Designing a nanobody against a polyisoprenoid-binding protein

The target was a polyisoprenoid-binding protein from Moraxellaceae. Its site comprised the helical residues D86, Y87, N90, D166 and W167, the strand residue Q43, and the loop residues L44, E95, W96, D169, S171 and V172.

Target sequence: MLNLNGSKGALTVLSLVAVLATTSASAAPIDSAKSTVSATGKQLGVPVTGQFKKITGDVTFNPAQLAQSTAKVEIDVASYDMGMADYNKNVTGPEWFDAAKFPKASFVSTGIKAAGAGFTVTGKFTLKGRVQNVSFPVSVKTEGANQVFDGVLQVKRTAFGVGSGDWADTSVVADDVTIKFHIVAPAKK

Starting nanobody: QVQLVESGGGSVQAGGSLRLSCAASGNVSSLLVMGWFRQGPGKEREGVASILPKTGKTYYTDSVKGRFTISQDNAKNTIYLQMNSLKPEDTAMYFCAGVTFPISDFLDPDEYEYWGRGTQVTVSS

Here is the predicted structure of the unmutated complex.
């Protein structure tokens, strides 16, 4: 409870300035070269995995101040690589990512909470112009000067309209997609 | 890798019938779409019929609807093309094709990955 007796706005002003200055200086850009995001789906029950090669964003993570911690990740969907040029071309087309119209997928955190030895991250995932609220576990560790964030997110592709027409049939290409991420960002400056 | 081997071609008089077979071997469980294509003398290769083996859904080019039927025997990893009421215009080399990733136009030869060597069909007047 804030006590205002005997200390007029001078202490409050100094506290606000110090808090604002410290909280505004902490965002760290994702190290795209060291970060990976992969997606695994099933075709006829067989896992197939692709990787997004262009990942950008910013992370502010302080385990002592989770309320001020945020994550924002953007993915260039045309960077998706399944190891085959024709497959890569088709998955960026209108029935799948529709990269010409929707070039980026994004995640913006809305909450980060401690959960056992790790954290639960909640936020908004946008893909193909559609937004889903998601919640998933994340482990965090320090490697040298970096923080490393590892986790798994499961989504339903049909909720985003990914794989339309004949490909909407989930018996051919499963609805569940497992997104595995390894995000590297500087721990501090 | 997938290998595709066609059989059943030959010569027939107009109005006759033939049944083509395409046996798939290798990594056949990865095939999402299979189809029949043909190339007549002096013409580009064109789609005839295609099938999604998992669902049994089929597509036909307009000129063969009602005359040709694509079918499958998944226990033998084989697709068939029953060709009835054959016309001289059906004379072509017939190719089996397959693809292991999702495609948009099931009758476009440029979207297919694996090809057989073909089997000749000749329809005389």
């Amino acid at each position: 409870m804030l006590n205002l007796n005997g200390s007029k706005g001078a202490l409050t002003v100094l506290s606000l300035v110090a808090v604002l200055a410290t909280t505004s200086a902490s965002a760290a850009p994702i190290d795209s070269a060291k970060s990976t995001v992969s997606a695994t789906g099933k075709q006829l029950g067989v896992p197939v995995t692709g990787q997004f090669k262009k990942i950008t964003g910013d992370v502010t993570f302080n385990p002592a101040q989770l309320a001020q911690s945020t994550a924002k990740v953007e993915i260039d969907v045309a960077s998706y690589d399944m190891g085959m040029a024709d497959y890569n071309k088709n998955v960026t087309g209108p029935e799948w990512f529709d990269a010409a119209k929707f070039p980026k997928a994004s995640f913006v955190s809305t909450g980060i909470k401690a959960a056992g030895a790790g954290f639960t991250v909640t936020g908004k995932f946008t893909l193909k112009g559609r937004v889903q609220n998601v919640s998933f576990p994340v482990s965090v560790k320090t490697e040298g000067a970096n923080q490393v964030f590892d986790g798994v997110l499961q989504v339903k592709r049909t909720a985003f309209g990914v794989g339309s027409g004949d490909w909407a049939d989930t018996s051919v290409v499963a609805d569940d997609v497992t997104i595995k991420f390894h995000i590297v960002a500087p721990a501090k400056k | 890798q997938v290998q595709l081997v066609e059989s059943g071609g030959g010569s027939v008089q107009a109005g006759g019938s033939l049944r083509l077979s395409c046996a798939a071997s290798g990594n056949v469980s990865s095939l999402l779409v299979m189809g029949w294509f043909r190339q007549g003398p002096g013409k580009e290769r064109e789609g005839v019929a295609s099938i999604l083996p998992k669902t049994g859904k089929t597509y036909y080019t307009d000129s063969v609807k009602g005359r040709f039927t694509i079918s499958q025997d998944n226990a033998k990893n084989t697709i068939y093309l029953q060709m009835n009421s054959l016309k001289p215009e059906d004379t072509a080399m017939y190719f089996c094709a397959g693809v292991t990733f999702p495609i948009s136009d099931f009758l476009d030869p440029d979207e297919y990955e694996y090809w057989g060597r073909g089997t000749q069909v000749t329809v005389s007047s």

Residues were numbered sequentially along each chain, with no antibody numbering scheme. All structures were modelled, and each effect on binding was a computed judgment of the interface rather than a measurement. Each round edited the baseline, meaning the best design so far, and was compared with it.

1. The first round combined L52M in CDR2 with T100V in CDR3. L52 had rested against the target's W167, and the backbone of T100 had hydrogen-bonded to the target's Q43. Predicted affinity increased, and both edits entered the baseline. M52 kept W167 and also reached V172, while V100 retained the backbone bond. Elsewhere, the binder's Y59 gained packing against D166, but F101 lost the target's M84 and P102 lost Y87. Flexible methionine may have filled the hydrophobic patch better, although neither edit was tested alone.

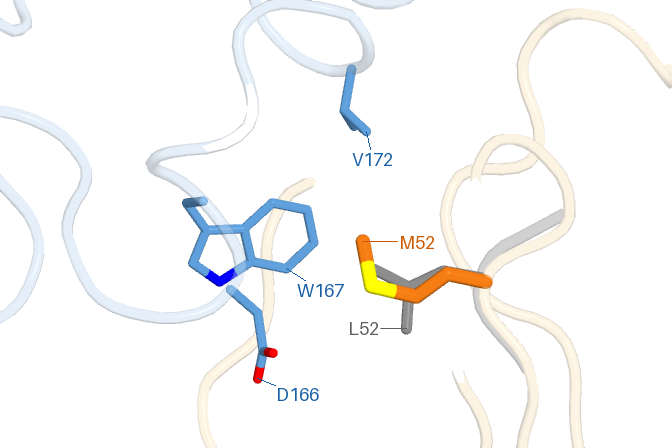
L52M beside the target's D166, W167 and V172, with the old side chain in gray, the new one in orange and target residues in blue. In every panel, a dashed line is a polar contact in that particular model; the text goes by what most predictions agree on, which may be fewer bonds.

2. P102K and E111Q were made together in CDR3. P102 had lain against the target's W96 and W167, with a backbone hydrogen bond to N90, whereas E111 had only grazed N90. The design was predicted to bind far worse and was dropped. The model could not place it with confidence, so no new contacts could be read. A charge would plausibly be unwelcome between tryptophans, but E111Q could also have contributed.

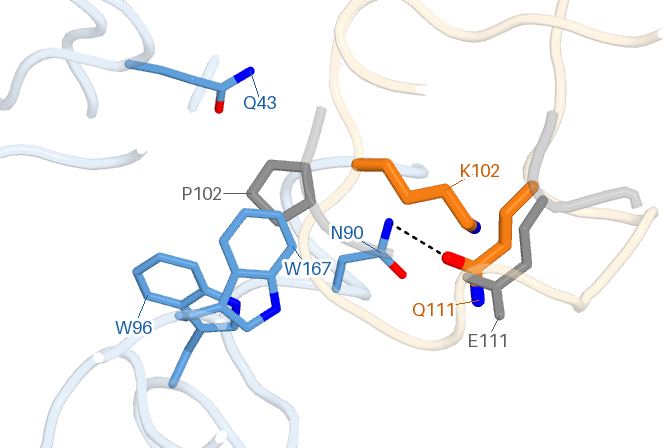
P102K and E111Q with the target's Q43, N90, W96 and W167.

3. L32A shortened a CDR1 side chain that had touched the target's Q43, L44 and W167. Predicted affinity decreased, so leucine stayed. Alanine reached only W167, suggesting that leucine's length was needed to cover the neighboring surface.

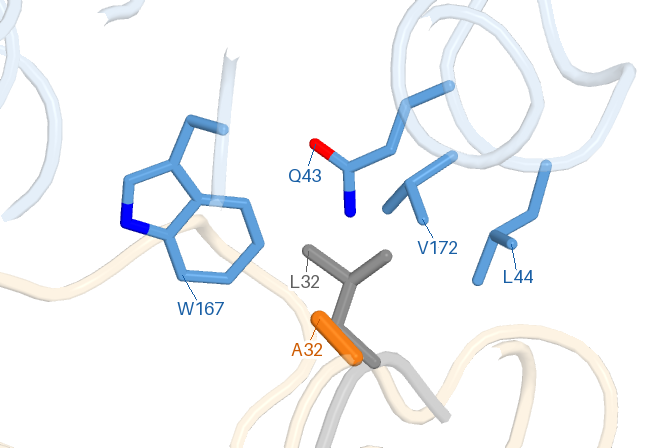
L32A with the target's Q43, L44, W167 and V172.

4. This round paired P102Q with S104R in CDR3. The proline had contacted the target's N90, W96 and W167, and the serine had just brushed E95. Predicted affinity fell sharply, and neither edit was kept. Q102 preserved the proline's contacts, added V173 and hydrogen-bonded to Q43, while R104 sat near the target's positively charged K89. Charge repulsion, loss of the rigid proline ring, or both could have outweighed the added contacts.

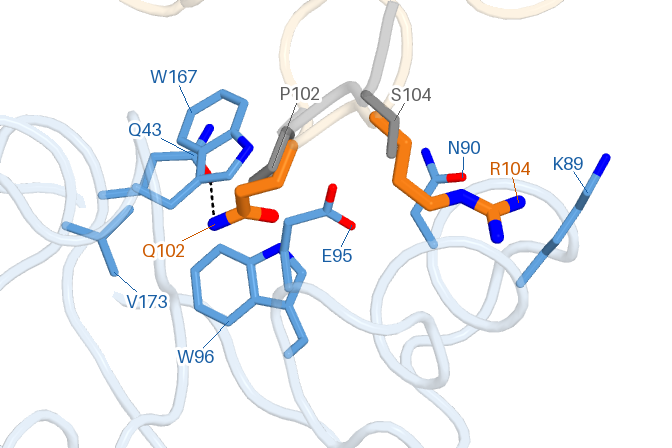
P102Q and S104R with the target's Q43, K89, N90, E95, W96, W167 and V173.

5. V100I enlarged a CDR3 residue whose link to the target was a backbone hydrogen bond with Q43. Predicted affinity was essentially unchanged, and the baseline kept valine. The bond persisted, and the binder's F101 and P102 regained M84 and Y87, respectively, to no evident benefit. An interaction made through the backbone probably depended little on this small change of side chain.

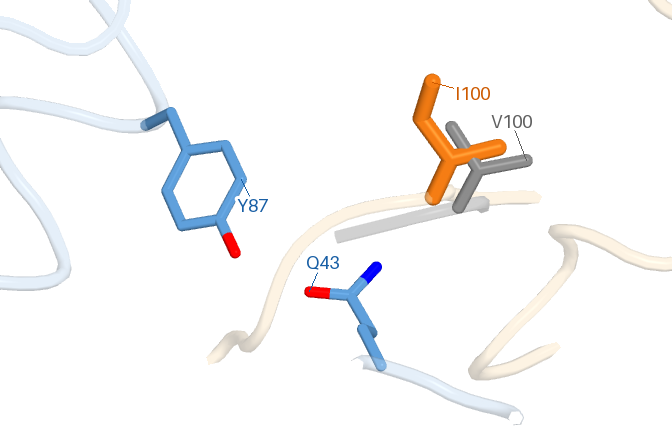
V100I with the target's Q43 and Y87.

6. L32Y in CDR1 was combined with F106K in CDR3. L32 had nestled against the target's Q43, L44 and W167, and F106 against D166 and W167. This variant was predicted to bind much worse and was set aside. Y32 added V172 and a hydrogen bond to Q43, and K106 kept its neighbors while forming a salt bridge with D166. However, the binder's M52 traded V172 for D166, Y59 lost its packing on D166, and V100 lost its bond to Q43. The bulky tyrosine may have displaced nearby residues, or lysine may have covered W167 less well than an aromatic ring.

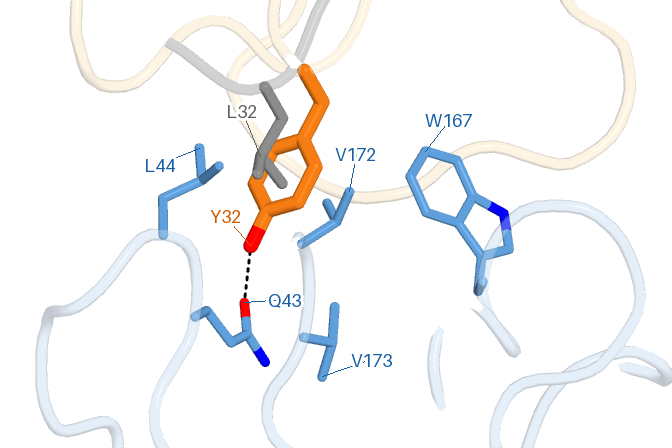
L32Y with the target's Q43, L44, W167, V172 and V173.

7. F101I and P102L altered adjacent CDR3 positions. F101 had leaned on the target's D86 and Y87, while P102 had contacted N90, W96 and W167. The pair was predicted to bind worse, leaving the baseline as it was. All those contacts survived, with I101 adding M84 and L102 adding Y87. The contacts therefore did not explain the loss, which may have reflected a change in the loop's shape or stiffness.

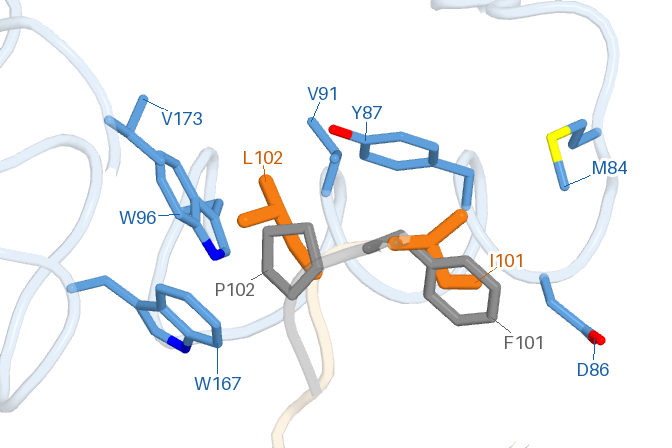
F101I and P102L with the target's M84, D86, Y87, V91, W96, W167 and V173.

8. L32T put a small polar residue where leucine had spanned the target's Q43, L44 and W167. The result was a decrease in predicted affinity, and the edit was discarded. T32 kept Q43 and W167 but missed L44, and the binder's M52 lost V172. Alanine had also missed L44, so reaching that hydrophobic residue seemed to be part of leucine's value.

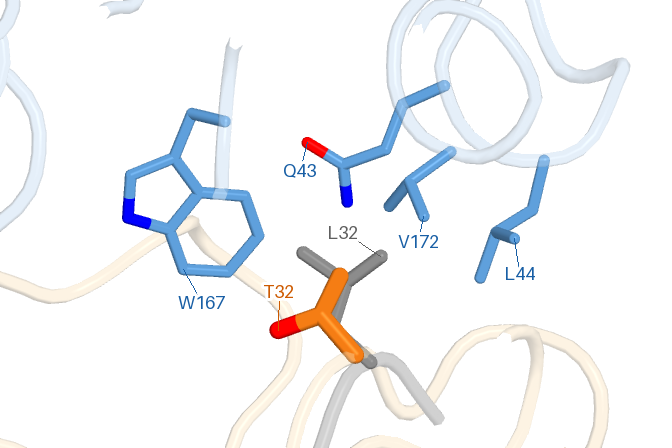
L32T with the target's Q43, L44, W167 and V172.

9. P102L was made alone, replacing the proline that had met the target's W96 and W167 and bonded to N90. Predicted affinity decreased steeply, so proline remained. Leucine made the same contacts, which left the loss unexplained by them. Since even a hydrophobic substitute fared badly, proline's compact ring and restricted backbone probably mattered. The milder loss in round 7 hinted that F101I had partly compensated for leucine here.

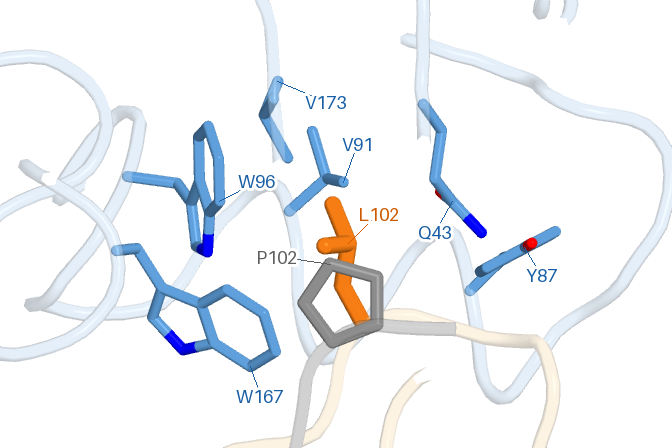
P102L with the target's Q43, Y87, V91, W96, W167 and V173.

10. Y59K replaced a CDR2 tyrosine that had both packed against and hydrogen-bonded to the target's D166. The design was predicted to bind better and became the baseline, now carrying L52M, T100V and Y59K. K59 formed a salt bridge with D166. A flexible, positively charged side chain probably complemented this aspartate better than the neutral tyrosine had.

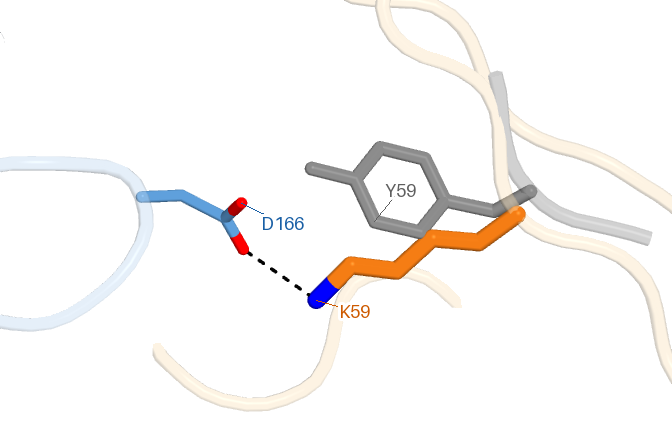
Y59K with the target's D166.

11. V100L changed the side chain at the CDR3 position whose backbone had bonded to the target's Q43. Predicted affinity stayed about level, and valine was retained. L100 made the same bond. With valine, isoleucine and leucine performing alike, the position appeared tolerant of different aliphatic shapes.

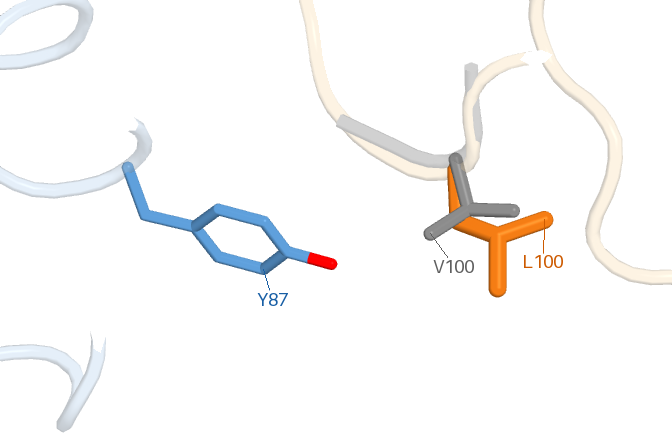
V100L with the target's Y87.

12. T55F placed an aromatic ring in CDR2, where threonine had only skimmed the target's D169, S171 and V172. A large drop in predicted affinity followed, and the edit was not carried forward. F55 packed against D169 and V172, but the binder's M52 lost V172 and K54 lost both S171 and V172. The ring seemed to have gained its place by crowding out its neighbors.

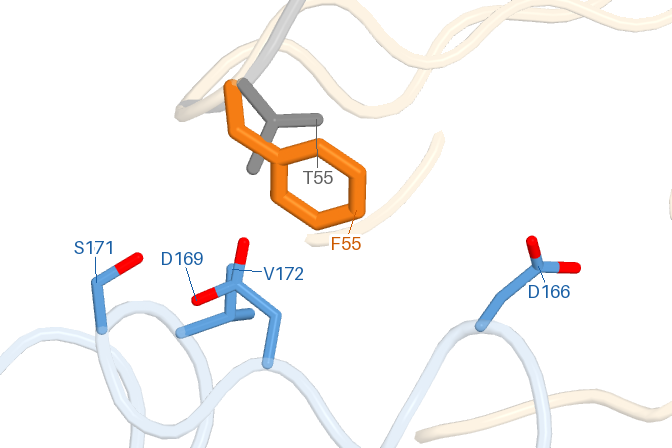
T55F with the target's D166, D169, S171 and V172.

13. K54I replaced the CDR2 lysine that had stretched along the target's L44, S171 and V172. The variant was predicted to bind far worse, so lysine was kept. Isoleucine touched only L44. Lysine had made no salt bridge here, and its value probably lay in a long, flexible chain whose reach the shorter, branched residue could not match.

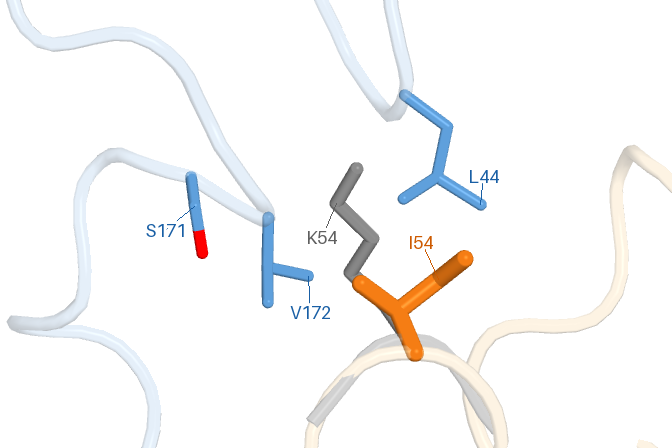
K54I with the target's L44, S171 and V172.

14. F101L removed a CDR3 ring that, in this baseline, had lain against the target's D86, Y87 and N90. Predicted affinity decreased, and the baseline stood. Leucine held D86 and Y87 but lost N90, suggesting that a broad, flat side chain covered this helix better.

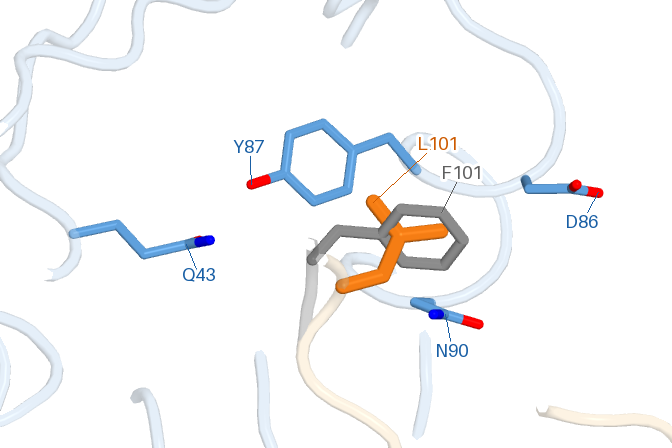
F101L with the target's Q43, D86, Y87 and N90.

15. F101A cut the same phenylalanine, with its contacts to the target's D86, Y87 and N90, down to a methyl group. This design was predicted to bind worse and was not adopted. A101 touched only Y87. The binder's V100 gained a backbone hydrogen bond to Y87 and P102 gained packing against it, but these apparently could not replace the ring's coverage.

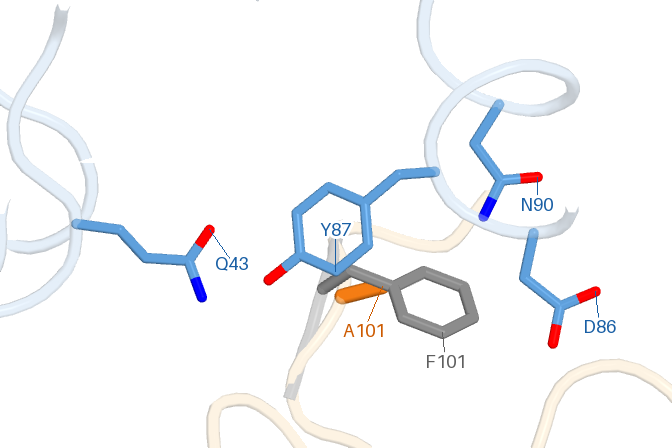
F101A with the target's Q43, D86, Y87 and N90.

The best design overall came from round 10 and carried L52M, Y59K and T100V. Its interface was modelled with confidence, and it was predicted to bind better than the starting nanobody.

Final sequence: QVQLVESGGGSVQAGGSLRLSCAASGNVSSLLVMGWFRQGPGKEREGVASIMPKTGKTKYTDSVKGRFTISQDNAKNTIYLQMNSLKPEDTAMYFCAGVVFPISDFLDPDEYEYWGRGTQVTVSS

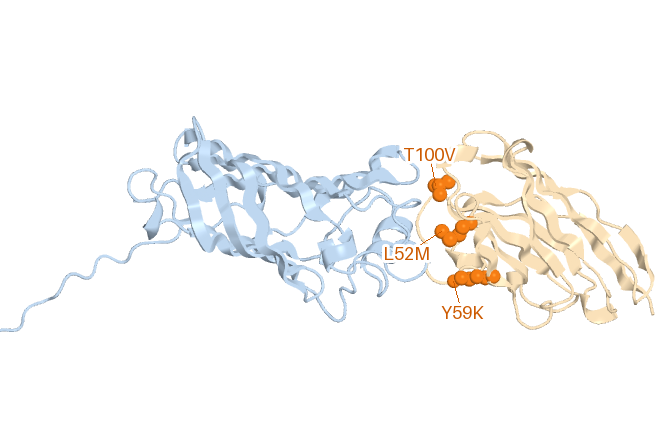
The final complex, with the target in pale blue, the binder in pale orange and the side chains that differ from the start as orange spheres.

The predictions favored a binder that surrounded the target's W167 with nonpolar side chains, supplied by L32, V33, M52, P102 and F106, while the backbone of I103 hydrogen-bonded to it. Position 32 appeared to need enough hydrophobic length to reach L44, position 101 an aromatic ring across D86, Y87 and N90, and position 102 proline itself. In CDR2, the predictions favored a long lysine at 54 along L44, S171 and V172, and a lysine at 59 paired with D166. Position 100 accepted valine, isoleucine or leucine, each preserving the backbone bond to Q43.

The models disfavored smaller residues at 32 and 101, a shorter branched one at 54, a bulky ring at 55 and leucine at 102. The evidence against tyrosine at 32, polar or charged residues at 102, arginine at 104 and lysine at 106 was less direct, because each came in a paired edit. Added contacts alone did not raise predicted affinity, and several designs that gained them lost contacts their neighbors had already made.